The target is Mediator of RNA polymerase II transcription subunit 21, from Kalmanozyma brasiliensis.

Target sequence: MQITTQGLIECGHRLRAIQTELAHSNAPQLAPLVDAIQNRENTVLRKVVERDQLRKTTLKPEDGQVERDEDEARERIKALDEEVKLVRTEIAELMQEVYAESVELQLAEG

Starting nanobody, numbered sequentially along the chain: EVQLVESGGGLVQAGGSLRLSCVASGIIVSRHILAWYRQPPGNERDWVATIVKRRGYYADSVKGRFTVSRDNAKNTLYLQMNSLEPEDTATYYCWDAKSQIWGQGTLVTVSS

Computed backbone of the complex, before any changes:
């Protein structure tokens, strides 16, 4: 189940990256948005990987584990989840700007 | 015609600050998607920051140190660069996506 969740996240990022690179190649007026989106996607991936590593460590505690260490890991996981949500919101906003600019490009082609 | 003119570059010690300006003519800065790119010596152009409406988006390497903003009265885009590092050495360009116009660039050199 954890591997499946990680795999779905990574597949979504790869598909979006492919779509972003195609837009960059075909509509260079979108390049600043595409560059920002690619950067934000990479940030999500890095944070998700860190979060998943912490979850693996927390799920198999050793005997005599200090409860404070578990609490610190849980707090970091929570912070990473919030950070990912914020970055995904930024990606969604940037994608709306991509769509708006794409409409303007179609009208200019008239 | 659209013109973008960058200025404010120079030599600065690591840890220092610079503010770059991009003065625009032929466009209304507040109505365009503008971005800063940089080209380190002998390397390809890298994305630095994009401003969309009132929000700035930043490459991870500069986030927290650089701030993009604009002054609508002066029709000018700014890049405030703090805590500069030698790796920030590059020619900095502003770019208007709609017109596909680059400025001529301004050189920033950060010495260690």
């Amino acid at each position: 189940m954890q591997i499946t969740t990680q795999g779905l996240i990574e597949c979504g990022h790869r598909l979006r990256a492919i779509q972003t690179e195609l837009a960059h190649s075909n509509a260079p007026q979108l390049a600043p948005l595409v560059d920002a989106i690619q950067n934000r996607e990479n940030t999500v991936l890095r944070k998700v990987v860190e979060r998943d590593q912490l979850r693996k460590t927390t799920l198999k505690p050793e005997d005599g584990q200090v409860e404070r260490d578990e609490d610190e890991a849980r707090e970091r996981i929570k912070a990473l989840d919030e950070e990912v949500k914020l970055v995904r919101t930024e990606i969604a906003e940037l994608m709306q700007e991509v769509y708006a600019e794409s409409v303007e490009l179609q009208l200019a082609e008239g | 015609e659209v013109q973008l003119v960058e200025s404010g570059g120079g030599l600065v010690q690591a840890g220092g600050s610079l503010r770059l300006s991009c003065v625009a003519s032929g466009i209304i800065v507040s109505r365009h998607i503008l971005a800063w790119y940089r080209q380190p010596p002998g390397n390809e152009r890298d994305w630095v920051a994009t401003i969309v409406k009132r929000r700035g988006y930043y490459a991870d390497s500069v986030k927290g140190r650089f701030t993009v903003s604009r002054d609508n009265a002066k029709n000018t885009l700014y890049l405030q660069m703090n805590s500069l590092e030698p790796e920030d050495t590059a020619t900095y360009y502003c770019w208007d996506a709609k017109s596909q116009i680059w400025g001529q660039g301004t050189l920033v050199t950060v010495s260690s």

All structures and binding outcomes here are computed predictions, not measurements.

Were the binder to take on phenylalanine in place of Tyr57 and asparagine in place of Ala97, the predicted result would be an improvement in binding. In CDR2, the ring at 57 stays against the target's Glu90 and Leu94 and trades Ala36 for Glu93. In CDR3, Asn97 keeps alanine's packing on the target's Gln29 and Pro32, while its amide adds hydrogen bonds to the Gln29 backbone and to Glu101. Those bonds are a plausible source of the gain, though neither mutation is tested alone. This candidate becomes the incumbent, the design on which further mutations are made.

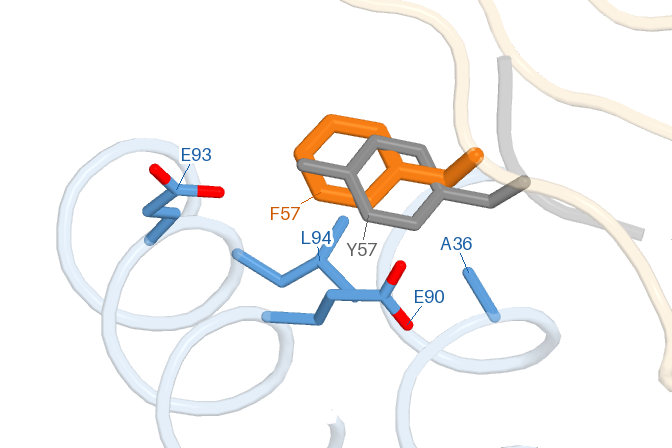
Phenylalanine in place of Tyr57 near the target's Ala36, Glu90, Glu93 and Leu94, with the old side chain gray, the new one orange and the target blue. These views use one predicted model apiece and draw its polar contacts as dashes; a bond that most other predictions lack is treated as absent in the text.

Probably, asparagine in place of Arg55 and aspartate in place of Asn97 leave the binder with much lower predicted affinity. No reliable pose emerges, so only the old contacts can guide us. Arg55, in CDR2, forms a salt bridge with the target's Glu93, and Asn97 donates a hydrogen bond to Glu101. Removing a positive charge and adding a negative one likely suits this acidic surface poorly.

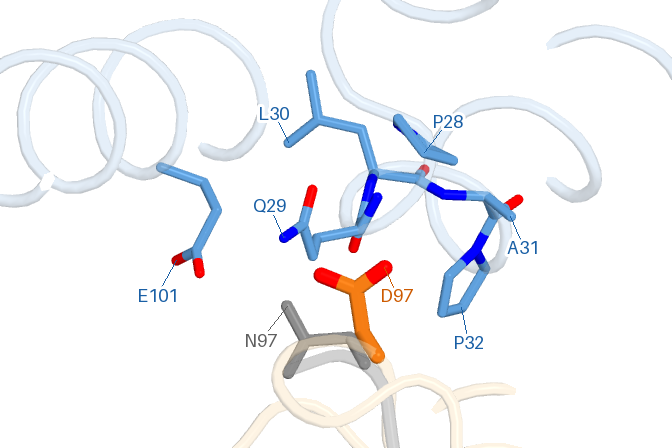
Aspartate in place of Asn97, overlaid on the incumbent's pose near the target's Gln29, Pro32 and Glu101.

Given glutamine in place of Arg55, the binder is now predicted to bind far less readily. Glutamine still reaches the target's Glu93, but a neutral hydrogen bond replaces the salt bridge. Since this is the only mutation, it suggests that the charge itself matters here.

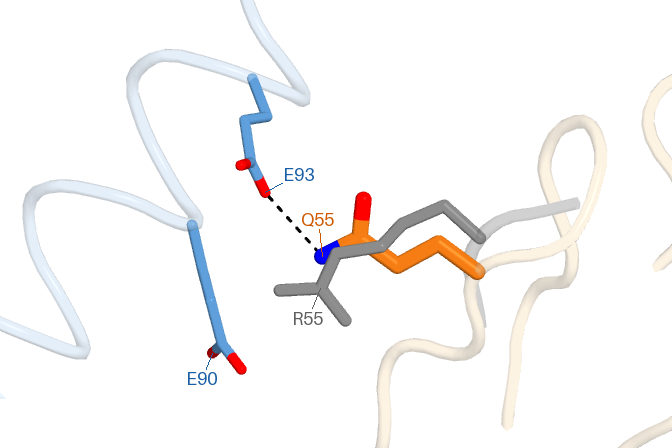
Glutamine in place of Arg55, with the target's Glu90 and Glu93.

With arginine in place of Lys98, the expected result is better binding. This CDR3 residue stays positive but switches its salt bridge from the target's Glu104 to Glu101, which the binder's Ile33 and Asn97 also touch. Arginine's broad, flat guanidinium group may pair better with that carboxylate. The candidate is the new incumbent.

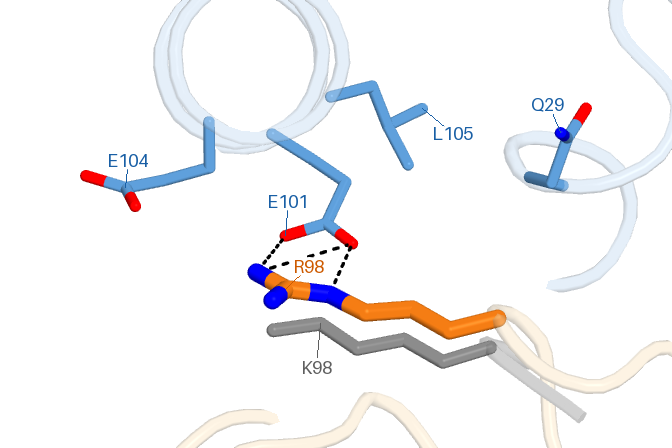
Arginine in place of Lys98, with the target's Gln29, Glu101, Glu104 and Leu105.

Tyrosine in place of Ile33 and glycine in place of Arg98 leave the binder holding the target much less tightly in the prediction. The complex cannot be placed with confidence. Ile33, in CDR1, normally nestles against the target's Pro32, Leu33 and Glu101, where tyrosine may be too bulky, and glycine gives up the salt bridge to Glu101. Either change could be responsible.

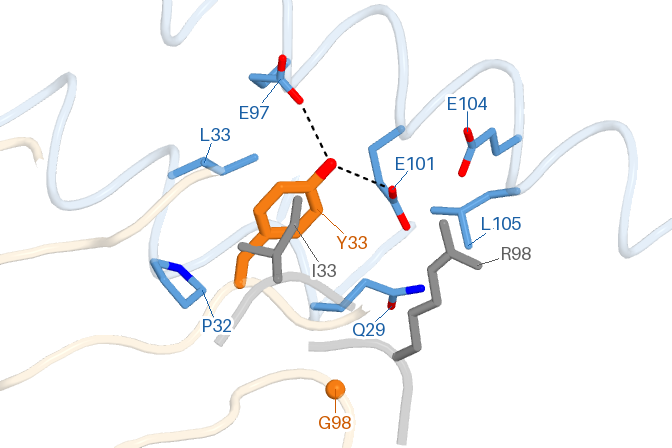
Tyrosine in place of Ile33 and glycine in place of Arg98, near the target's Pro32, Leu33 and Glu101.

Carrying isoleucine in place of both Thr50 and Ala59, the binder is expected to bind less readily. Both sit in CDR2. Ile50 touches the target's Pro32 and Leu33 but lacks the hydroxyl that lets threonine bond to the Pro32 backbone. Ile59, like alanine, only grazes the target's Asn39. The extra hydrophobic contact at 50 apparently fails to repay the lost bond and the packing that the binder's Ile33 and Tyr37 also give up.

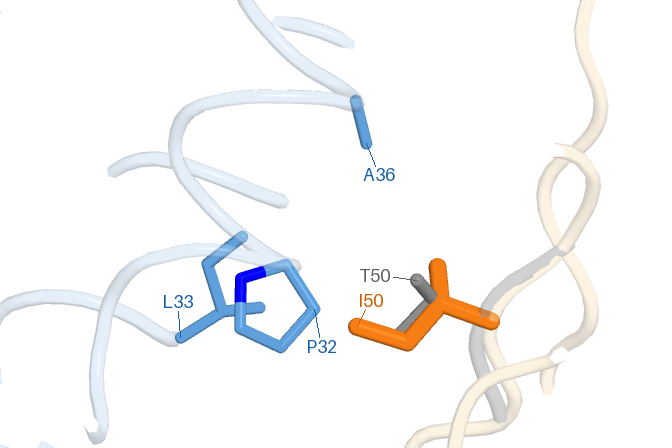
Isoleucine in place of Thr50, with the target's Pro32, Leu33 and Ala36.

Were the binder to take on serine in place of Arg55 and leucine in place of Asn97, predicted binding would fall sharply. There is no dependable pose to inspect. In the present incumbent, Arg55 pairs with the target's Glu90 as well as Glu93, a job for which serine is too short and uncharged. Leucine resembles asparagine in size but cannot make its side-chain hydrogen bonds.

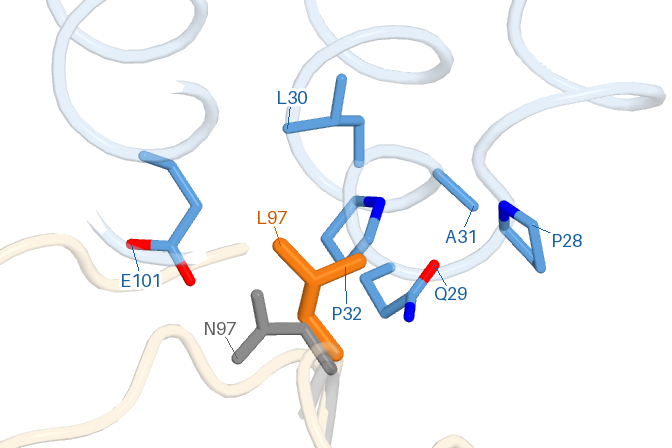
Leucine in place of Asn97, overlaid on the incumbent's pose near the target's Gln29, Pro32 and Glu101.

Valine in place of Ile33 and histidine in place of Lys53 probably leave the binder with lower predicted affinity. Valine keeps the contacts with the target's Pro32, Leu33 and Glu101, though with less bulk. In CDR2, His53 merely rests against the target's Glu97, where lysine forms a salt bridge, and the binder's Asp60 loses a backbone hydrogen bond to Asn39. A looser fit and weaker charge pairing could each contribute.

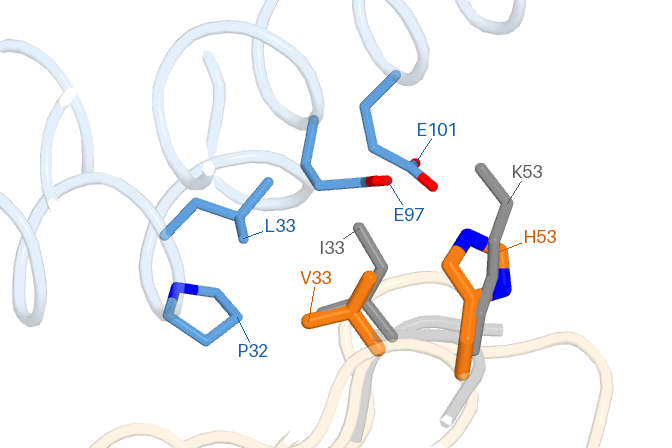
Valine in place of Ile33 and histidine in place of Lys53, with the target's Pro32, Leu33, Glu97 and Glu101.

Given serine in place of Ile33 and tyrosine in place of Phe57, the binder is modelled as binding far less readily. Ser33 retains only the contact with the target's Leu33. Tyr57 touches the target's Glu90 and Leu94 and hydrogen-bonds to Glu93, but the binder's Arg55 loses its bridge to Glu90. The thinner packing at 33 is a likely culprit, although the returning tyrosine may share the blame.

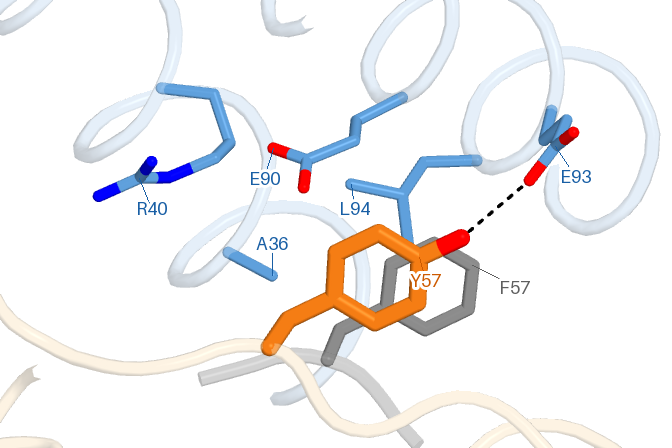
Tyrosine in place of Phe57, with the target's Arg40, Glu90, Glu93 and Leu94.

With valine in place of Phe57 and leucine in place of Asn97, the computed result is a large loss of binding. No convincing arrangement of the chains appears. Valine may be too short to cover the target's Leu94 as the ring does, while leucine again removes the hydrogen bonds to the target's Gln29 and Glu101.

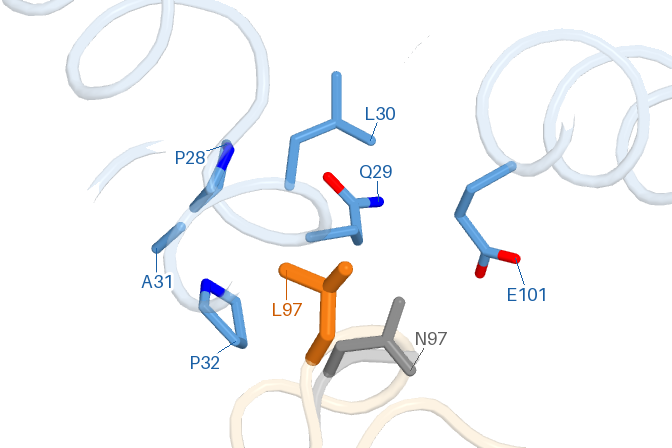
Leucine in place of Asn97, laid onto the incumbent's pose beside the target's Gln29, Pro32 and Glu101.

Leucine in place of both Arg55 and Asn97 is expected to leave the binder gripping the target much less tightly. The pose is again uncertain. Both mutations put hydrocarbon where polar groups meet the target's glutamates, and covering a carboxylate without offering it a partner is generally costly. The change at 55 might suffice, so this says little about 97 alone.

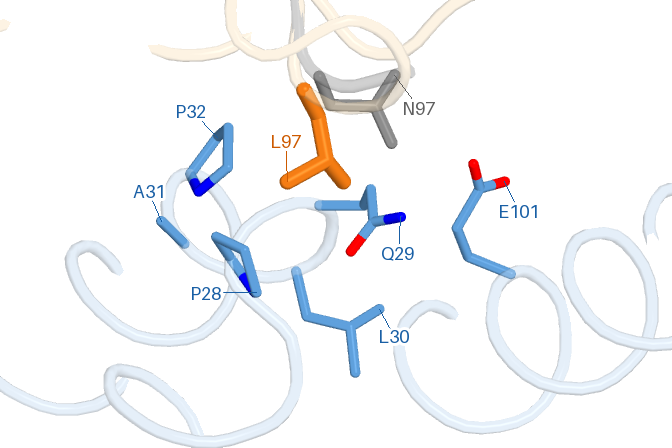
Leucine in place of Asn97, superimposed on the incumbent's pose with the target's Gln29, Pro32 and Glu101.

Bearing lysine in place of Ile33 and methionine in place of Phe57, the binder now has far weaker predicted binding. No trustworthy pose results. Lysine might seem a natural partner for the target's Glu101, but position 33 also faces the nonpolar Pro32 and Leu33, which probably accommodate a charge badly. Methionine, meanwhile, substitutes a flexible chain for the rigid ring on the target's Leu94.

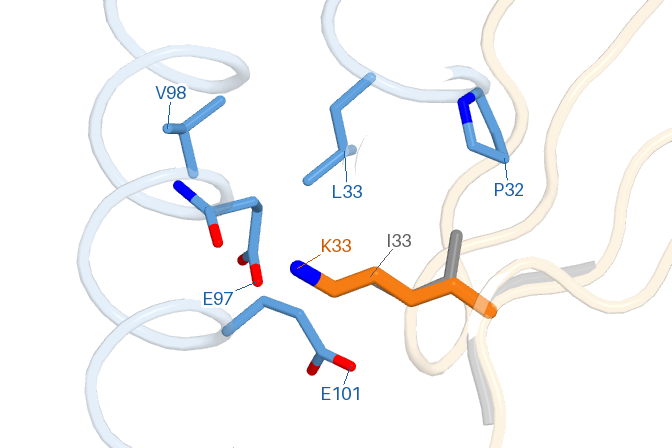
Lysine in place of Ile33, overlaid on the incumbent's pose near the target's Pro32, Leu33 and Glu101.

Were the binder to take on tryptophan in place of Thr50 and isoleucine in place of Tyr58, a steep loss of binding would be expected. The prediction settles on no clear pose. Tyr58, in CDR2, only brushes the target's Asn39 and Arg40, whereas Thr50 lies against Pro32 and bonds to its backbone. Crowding by tryptophan is the simpler explanation, though losing Tyr58 could also disturb the binder itself.

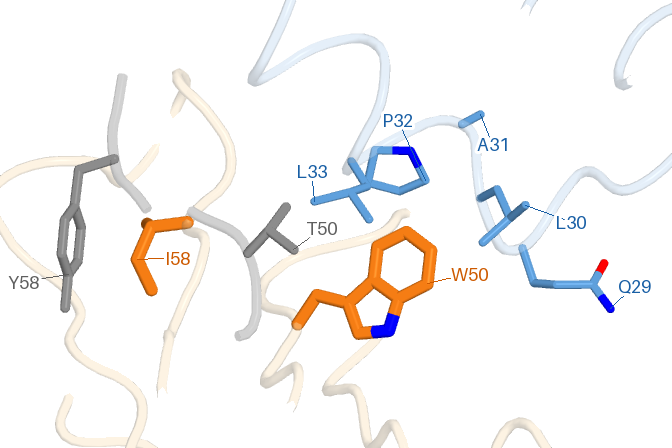
Tryptophan in place of Thr50 and isoleucine in place of Tyr58, with the target's Gln29 through Leu33.

Probably, isoleucine in place of Val29 and threonine in place of Ala59 leave the binder with higher predicted affinity. Threonine turns a glancing contact with the target's Asn39 into a hydrogen bond. Position 29, in CDR1, has no lasting contact before or after, so any effect from it is presumably indirect. Elsewhere, the binder's Tyr37 reaches the target's His24, and the Arg98 backbone bonds to Gln29. The gain comes even though the binder's Lys53 loses its salt bridge to Glu97 and Asp60 its backbone bond to Asn39, suggesting that neither is essential. This candidate takes over as the incumbent.

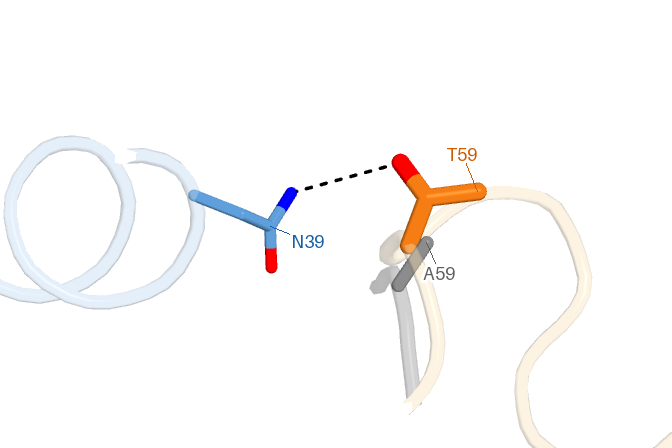
Threonine in place of Ala59, with the target's Asn39.

Given leucine in place of Thr59 and histidine in place of Asn97, the binder is predicted to bind less readily. Leucine gives up the hydrogen bond to the target's Asn39 and only skims that residue and Arg40. Histidine still bonds to the target's Glu101 and touches Gln29, but loses the Gln29 backbone bond and the Pro32 contact. Small polar side chains seem to fit this pair of sites better.

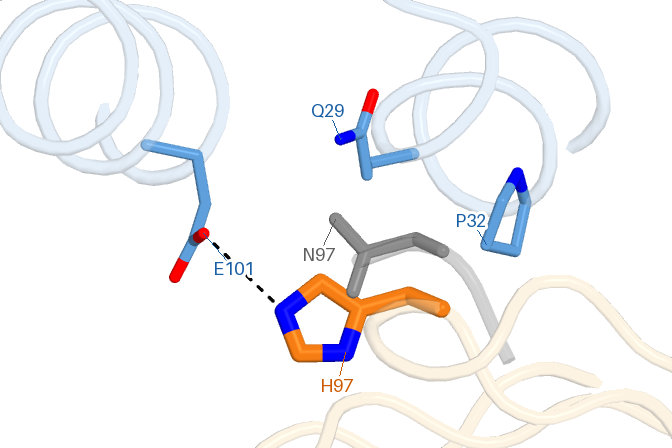
Histidine in place of Asn97, with the target's Gln29, Pro32 and Glu101.

With phenylalanine in place of Ala35 and serine in place of Asn97, the modelled result is much poorer binding. No credible pose is found. Ala35, in CDR1, sits directly against the target's Pro32, probably leaving little room for a ring. Serine may be too short to span the target's Gln29 backbone and Glu101.

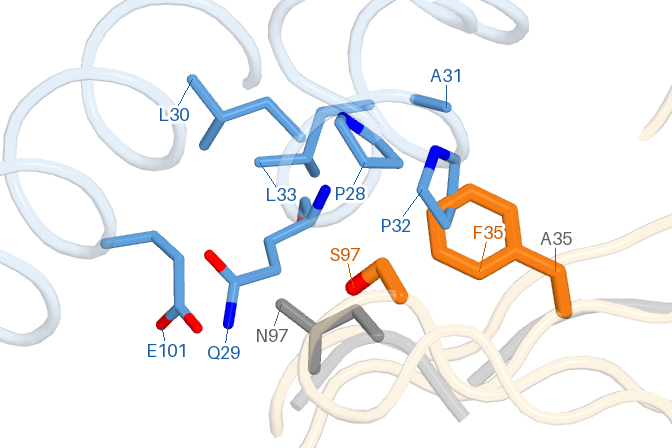
Serine in place of Asn97 and phenylalanine in place of Ala35, overlaid on the incumbent's pose near the target's Gln29, Pro32 and Glu101.

Phenylalanine in place of Arg55 leaves the binder attached far less tightly in the prediction. The ring lies against the target's Glu90 and Leu94, but the salt bridges are gone and the whole binder shifts. Its Ile33 slides from the target's Pro32 and Leu33 to Leu30, and its Ala35 also leaves Pro32. Arg55 therefore appears to help position distant parts of the interface.

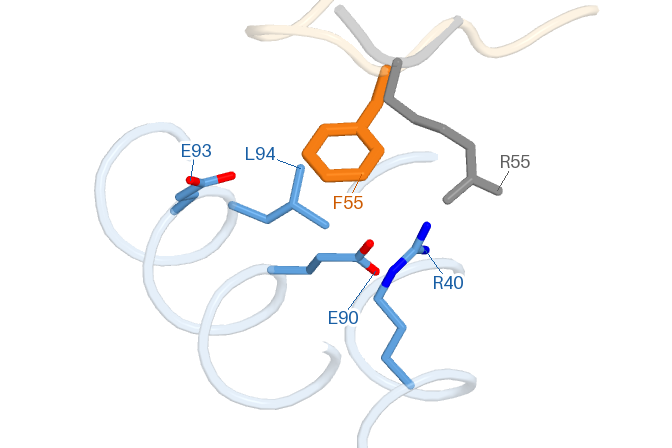
Phenylalanine in place of Arg55 near the target's Glu90, Glu93 and Leu94, with the old binder laid onto the new pose.

Carrying glutamate in place of Ala35 and serine in place of Arg55, the binder is expected to bind far less readily. Its placement is unresolved. Glutamate would bring bulk and charge against the target's nonpolar Pro32, while serine abandons Glu90 and Glu93. Because losing Arg55 alone is so costly, the effect at 35 remains uncertain.

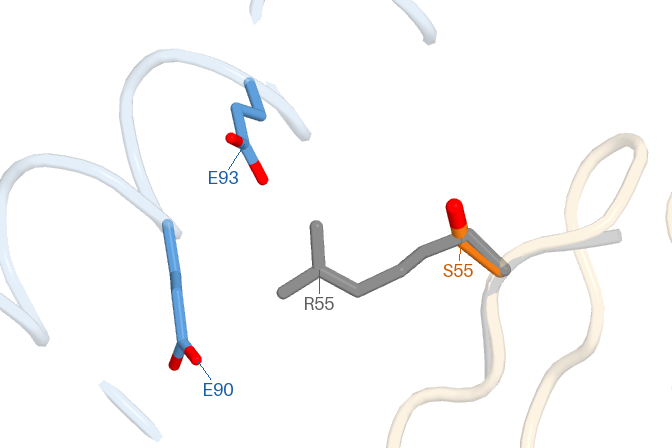
Serine in place of Arg55, overlaid on the incumbent's pose with the target's Glu90 and Glu93.

Were the binder to take on arginine in place of Lys53 and valine in place of Arg55, the predicted result would be a large loss of binding. Arg53 restores a salt bridge to the target's Glu97, but Val55 makes no stable contact, and the binder's Ala35, Tyr37 and Trp95 each lose some packing. A positive charge at 53 apparently cannot stand in for one at 55.

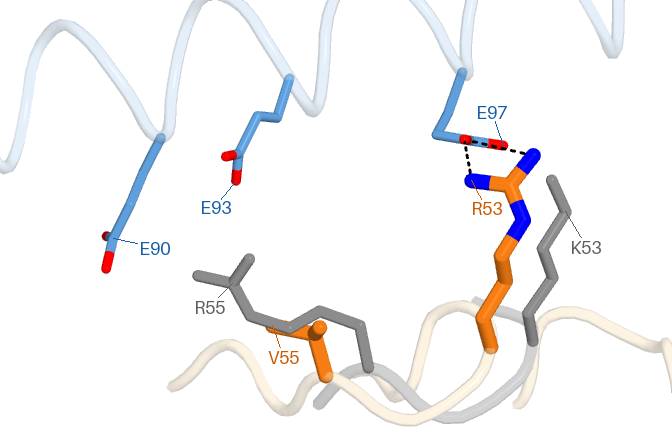
Valine in place of Arg55 and arginine in place of Lys53, with the target's Glu90, Glu93 and Glu97.

The best design overall is the incumbent carrying Ile29, Phe57, Thr59, Asn97 and Arg98. It is predicted to bind far better than the starting nanobody, with a confidently modelled interface.

Final sequence: EVQLVESGGGLVQAGGSLRLSCVASGIIISRHILAWYRQPPGNERDWVATIVKRRGFYTDSVKGRFTVSRDNAKNTLYLQMNSLEPEDTATYYCWDNRSQIWGQGTLVTVSS

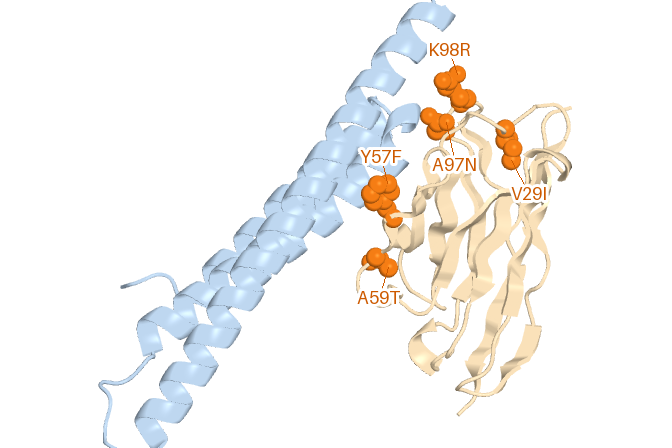
The final complex, with the target pale blue, the binder pale orange and the side chains that differ from the start as orange spheres.

The predictions favor a binder that meets this target's glutamates with well-placed positive charge. The clearest cases are arginine at 55, facing Glu90 and Glu93, and arginine at 98, facing Glu101, because both positions are tested by single mutations. Every candidate that replaces Arg55 is predicted to bind far more weakly.

Around the target's Pro32, the predictions favor a close fit from the binder's Ile33, Ala35, Thr50 and Trp95. They also favor compact hydrogen-bonding residues, with Asn97 linking the target's Gln29 and Glu101 and Thr59 meeting Asn39, and the Phe57 ring against Leu94 and Arg40. These preferences are less certain, as they rest on paired mutations or, for Trp95, on contacts alone. Untested framework residues add support: Tyr37 and Trp47 lie against the target's Asp35, and Asp60 pairs with Arg46.

The predictions argue against neutral residues at 55, large side chains at 35 or 50, a smaller, charged or aromatic residue at 33, and trading the hydrogen bonds at 50, 59 or 97 for hydrophobic bulk.